The target was the cation tolerance protein CutA from an unclassified member of the Deltaproteobacteria. The site combined a helical surface, where charged side chains lay among leucines, with neighbouring strands and loops rich in aromatic and acidic residues.

Target sequence: MDGHIVVFTTVTDIDAAVELADAVVNEGLAACCNIVPGLRSIYIWKGERYDEDEVLCIMKTRAGLFEELKARILQLHSYEVPEVIAVDIKAGHVDYLNWVDSATGLKKS

Starting minibinder, 89 residues: RSKERPPETPEQAALRAEKNAIRAALQAEIRAYFLARGAEIPGRSSEGLLRMTDKDGNENSIIFDRDGELVIQRGDLEALERIARKYLR

Binding was never measured, and all structures and outcomes described here were computed predictions. Each variant was built from, and compared with, the best design so far, called the parent.

The first edit, P42L, replaced a proline in the binder's first strand that only grazed target Glu27 and Gly105. The variant showed a gain in predicted affinity and became the parent. Leu42 made similarly faint contacts, now including target Lys107. Elsewhere, binder Leu49 shifted from target Glu68 to Glu27, and binder Ile72 and Arg74 settled against Glu68, although some other contacts lapsed. The benefit may have come from a reseating of the binder's sheet, since leucine fits a strand more readily than proline does.

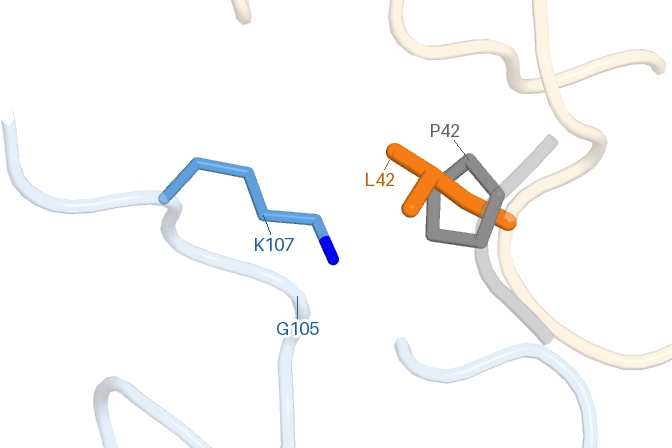
The P42L edit near target Gly105 and Lys107, with the old side chain in gray, the new one in orange and target residues in blue. Each close-up shows one of several predicted models, with close polar atoms joined by dashes; some don't hold up in repeat predictions, and the text doesn't count them.

The next variant combined P6R, at a loop proline that brushed target Glu80, with L42S, at the leucine lying near target Glu27, Gly105 and Lys107. This binder was predicted to fall far short of the parent. Arg6 found no steady partner, Ser42 only skimmed target Leu106, and binder Ser2 and Arg5 lost hydrogen bonds to target Glu52 and His77. Pro6 may have braced the N-terminal loop, but its removal could not be separated from that of Leu42.

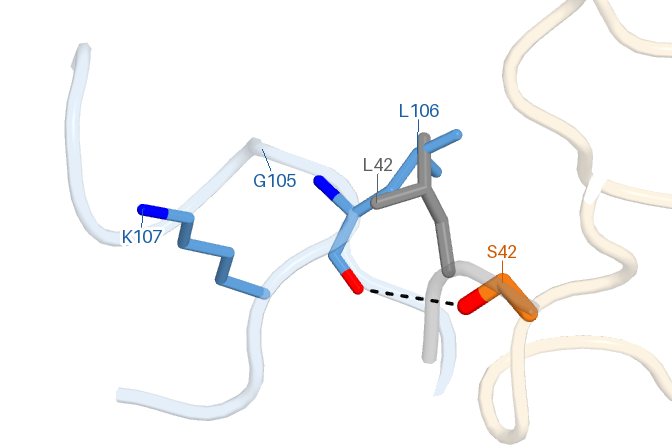
The L42S edit beside target Gly105, Leu106 and Lys107.

R44E and I63V were made together. In the binder's first strand, Arg44 had formed a salt bridge with target Asp22 and a backbone hydrogen bond with Asn26; in the third, Ile63 had rested on target Glu68 and Ala71. In the model, the pair increased binding, and both edits were carried forward. Glu44 made little contact, while Val63 kept the isoleucine's partners. Binder Ser45 gained a hydrogen bond to target Arg72, and binder Glu47 gained a salt bridge to that arginine and a backbone hydrogen bond to target Gln75. These links plausibly outweighed the losses, which included the bond from binder Ser46 to target Glu27, though neither edit could be credited alone.

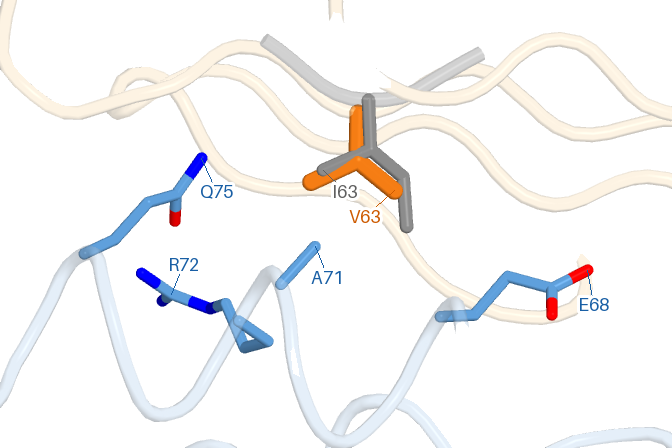
The I63V edit among target Glu68, Ala71, Arg72 and Gln75.

E59F replaced a third-strand glutamate that formed a salt bridge with target Arg62. Introduced into the binder, it compromised the predicted affinity. Phe59 leaned on target Leu106 instead, and binder Thr53 lost touch with target Lys107. A new hydrophobic contact apparently did not repay the loss of the charge pair.

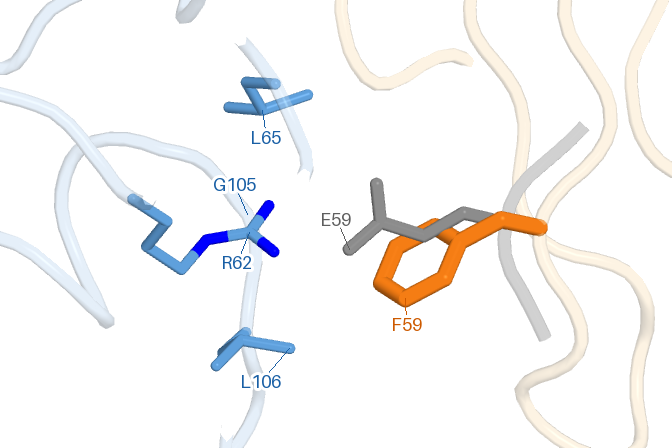
The E59F edit with target Arg62, Leu65 and Leu106.

S45T added a methyl group to the binder's first-strand serine that hydrogen-bonded to target Arg72. The result was a large loss of predicted affinity. Thr45 lay against target Glu27 and no longer bonded to Arg72, while binder Gly48 and Arg66 lost contacts with target Gln75. Threonine retains a hydroxyl, but its branching probably favored an orientation that disturbed this stretch of the interface.

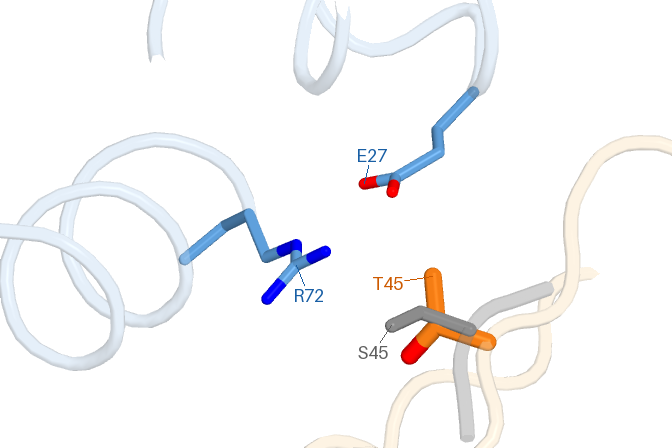
The S45T edit with target Glu27 and Arg72.

R51Y altered the binder's second strand, where Arg51 hydrogen-bonded to the backbone of target Glu27, Gly28 and Thr104 and lay against Leu29, close to the like charge of Arg62. When modelled, the variant underperformed the parent by a wide margin. Tyr51 contacted target Gly28 and Leu65 and bonded to Arg62 and Thr104, but the hydrogen bonds to Glu27 and Gly28 were gone. Arginine's ability to donate to several backbone carbonyls at once seemed to matter more than relief from charge repulsion.

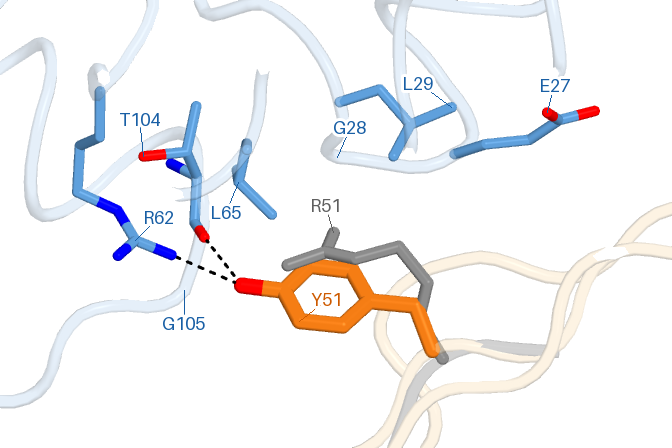
The R51Y edit amid target Glu27, Gly28, Leu29, Arg62, Leu65 and Thr104.

R66I changed a binder loop arginine that lay along target Gln75 and hydrogen-bonded to its backbone. According to the prediction, the edit sharply decreased binding. Ile66 scarcely reached Gln75, and the bond between binder Ser45 and target Arg72 also disappeared. The short, nonpolar isoleucine presumably lacked both the reach and the donor groups that this position used.

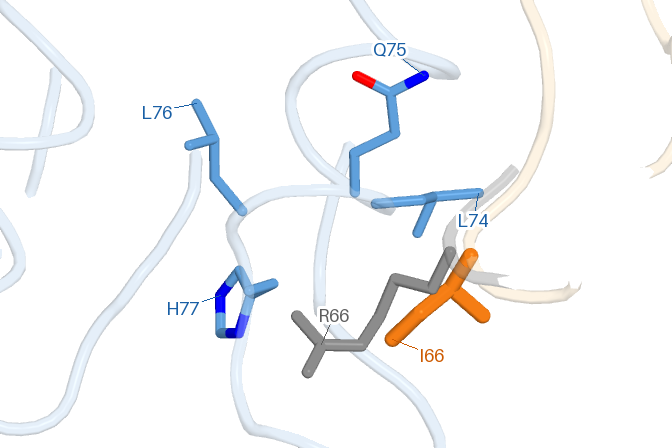
The R66I edit beside target Leu74, Gln75, Leu76 and His77.

E59V returned to the binder glutamate paired with target Arg62. With valine in place, the computed affinity was severely compromised. Val59 made no lasting target contact, binder Thr53 again parted from target Lys107, and binder Arg51 took up a salt bridge with target Glu68. Both replacements of Glu59 thus pointed to the value of its charge, and valine may have fared worse because it offered no contact in exchange.

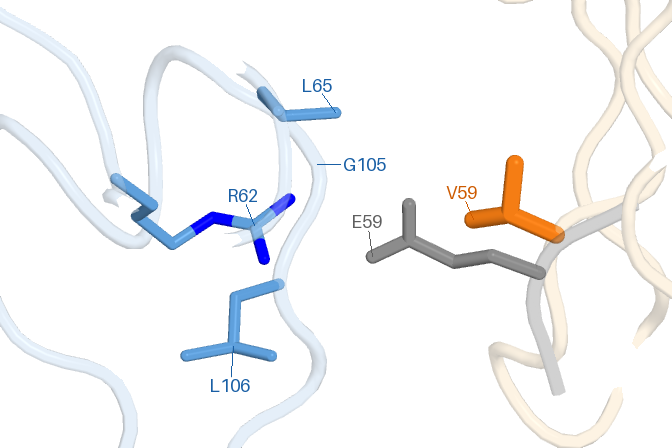
The E59V edit with target Arg62, Leu65 and Leu106.

G43P placed proline at a first-strand glycine of the binder that was in light contact with target Glu27. This variant suffered a large loss in predicted affinity. Pro43 pressed more closely on Glu27, but binder Leu49 lost its contact with target Arg72, and binder Arg66 its bond to the backbone of target Gln75. Proline restricts the backbone and lacks an amide hydrogen, so it may have distorted the strand.

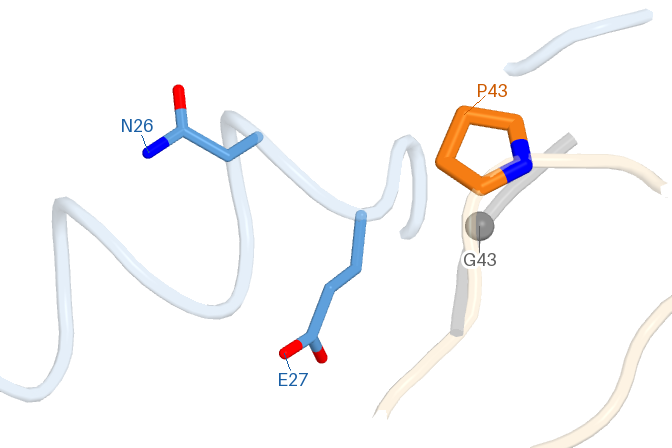
The G43P edit next to target Asn26 and Glu27.

I72V trimmed an isoleucine in the binder's fourth strand that sat against target Glu67 and Glu68. The variant was predicted to outperform the parent and took its place. Val72 touched the same glutamates, and nothing changed elsewhere, so the contacts did not explain the gain.

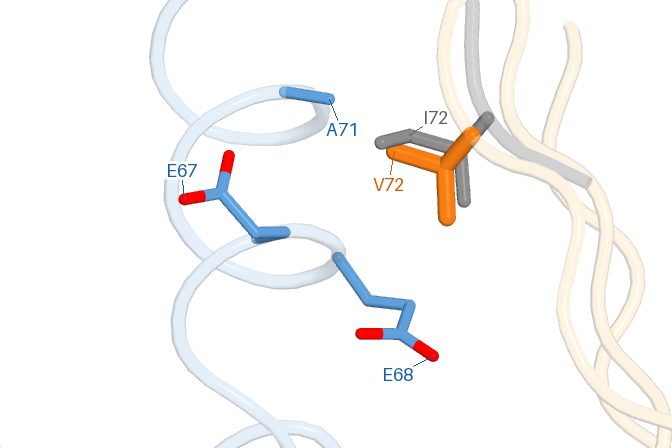
The I72V edit with target Glu67, Glu68 and Ala71.

E47R was paired with R74A. Binder Glu47, in a loop, had formed a salt bridge with target Arg72 and a backbone hydrogen bond to Gln75, while binder Arg74, in the fourth strand, had paired with target Glu68. Together the edits decreased modelled binding. Arg47 kept the backbone bond and found target Glu19, but brought a positive charge close to Arg72, and Ala74 hardly reached Glu68. The loss of either original salt bridge could have been responsible.

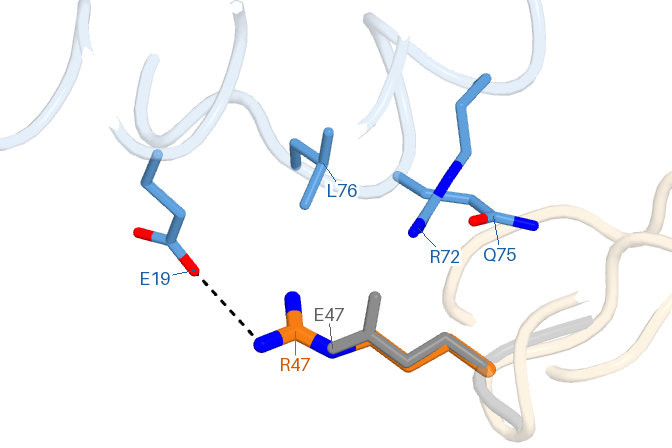
The E47R edit with target Glu19, Arg72 and Gln75.

K3Q and V63F came next. Lys3, in the binder's N-terminal loop, had nestled among target Tyr43, Trp45 and Tyr79, with a salt bridge to Glu54 and a backbone bond to Glu80; binder Val63 had rested on target Glu68 and Ala71. Once both edits were introduced, the expected affinity was greatly reduced. Gln3 hydrogen-bonded to Tyr43 and Glu54 but gave up the charge pair and the Trp45 contact. Phe63 additionally reached target Leu29, while binder Ser45, Gly48 and Arg66 lost contacts with target Arg72 or Gln75. The missing charge, the added bulk or both might have been the cause.

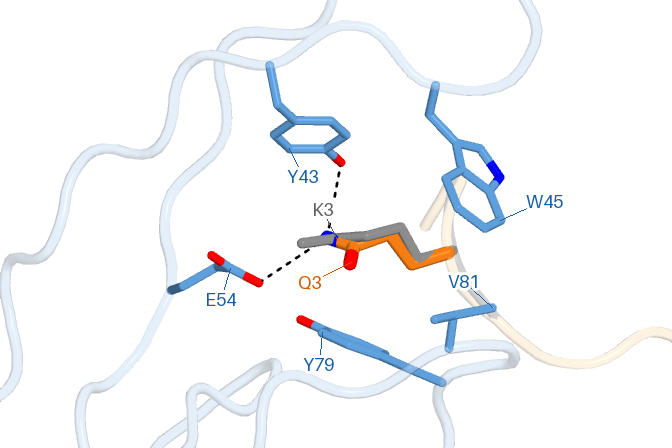
The K3Q edit among target Tyr43, Trp45, Glu54 and Tyr79.

R31K exchanged one basic residue for another in the binder's first helix, at a position without steady target contact. Predicted affinity was about level with that of the parent, which was retained. Lys31 likewise stayed clear of the target, which probably explained the tolerance, and a new hydrogen bond from binder Arg74 to the backbone of target Gly64 brought no evident benefit.

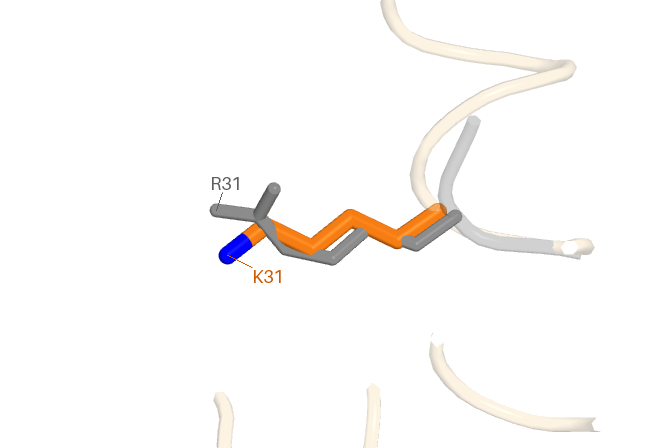
The R31K edit, with no target residue near enough to be drawn.

A25K lengthened another residue of that helix that had no stable partner on the target. In the prediction, this binder performed much like the parent, and the edit was not kept. Lys25 also found no partner, so its charge was presumably too remote to matter.

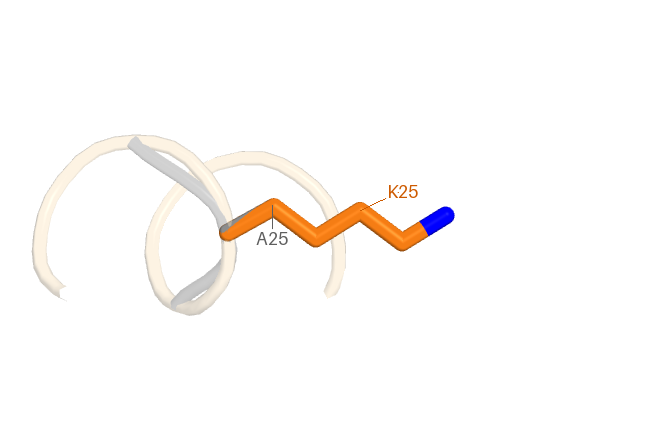
The A25K edit, with no target residue close enough to appear.

T53V swapped a hydroxyl for a methyl group in the binder's second strand, where Thr53 lay against target Lys107. According to the model, binding was essentially unaffected, and the parent stood. Val53 made the same contact, suggesting that shape counted for more here than the hydroxyl.

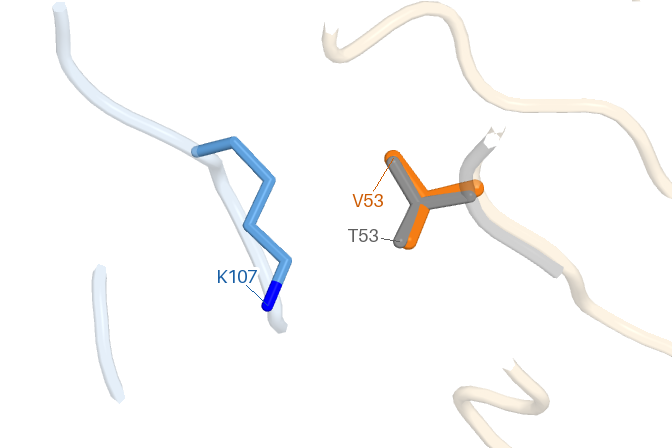
The T53V edit beside target Lys107.

S2P was combined with V63F. Binder Ser2 had hydrogen-bonded to target Tyr43 and Glu52, bonded through its backbone to Trp45 and touched Tyr50, while binder Val63 still lay on target Glu68 and Ala71. With these edits, predicted affinity was badly compromised. The binder could not be placed reliably on the target, so no new contacts could be assigned. Proline would remove both the hydroxyl and the amide hydrogen of Ser2, but Phe63 had now appeared in two poorly ranked variants without being tested alone, and the blame could not be divided.

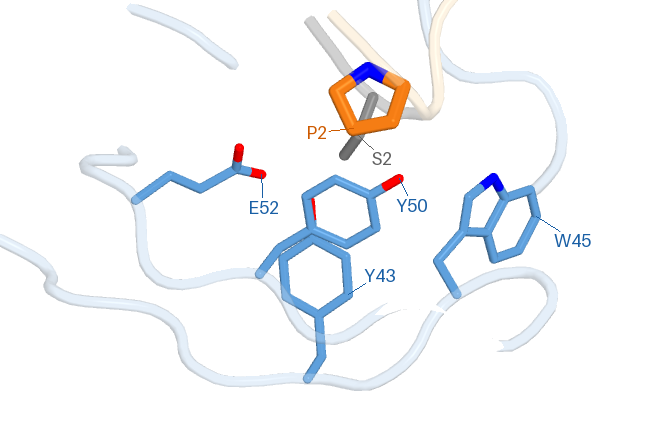
The S2P edit with target Tyr43, Trp45, Tyr50 and Glu52.

The best design overall carried P42L, R44E, I63V and I72V. It was predicted to bind far better than the starting design, and its interface was modelled with confidence.

Final sequence: RSKERPPETPEQAALRAEKNAIRAALQAEIRAYFLARGAEILGESSEGLLRMTDKDGNENSIVFDRDGELVVQRGDLEALERIARKYLR

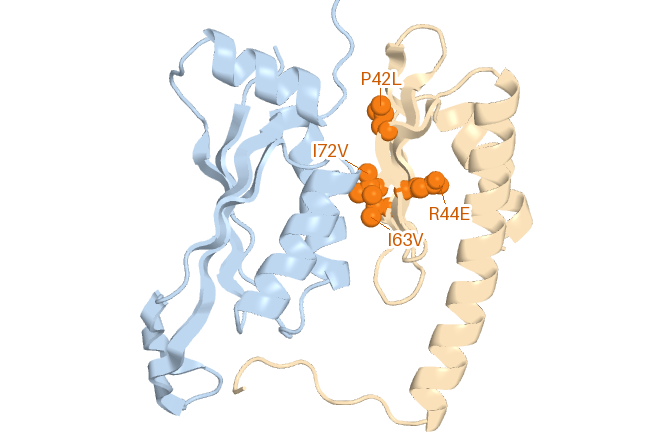
The final complex, with the target in pale blue, the binder in pale orange and side chains that differ from the start as orange spheres.

The predictions favored a binder that held this target in two places. In its N-terminal loop, Arg1 through Arg5 followed the target's aromatic and acidic patch, with a small hydrogen-bonding side chain at position 2 and a long cation at position 3, although these two were edited only alongside position 63. Across the binder's sheet and adjoining loops, the preference was for matched polar groups: serine at 45 and probably an acid at 47 for target Arg72, an acid at 59 for target Arg62, probably arginine at 74 for target Glu68, and arginines at 51 and 66 to reach the target backbone. Modest aliphatic residues suited binder positions 42, 63 and 72, with leucine at the first and valine at the others, while positions 25, 31 and 53 tolerated the edits tried. The predictions argued against trading salt bridges or bonds to the target backbone for hydrophobic contact, and against branching at binder position 45, proline at 43 and, less certainly, proline at 2 or an aromatic ring at 63.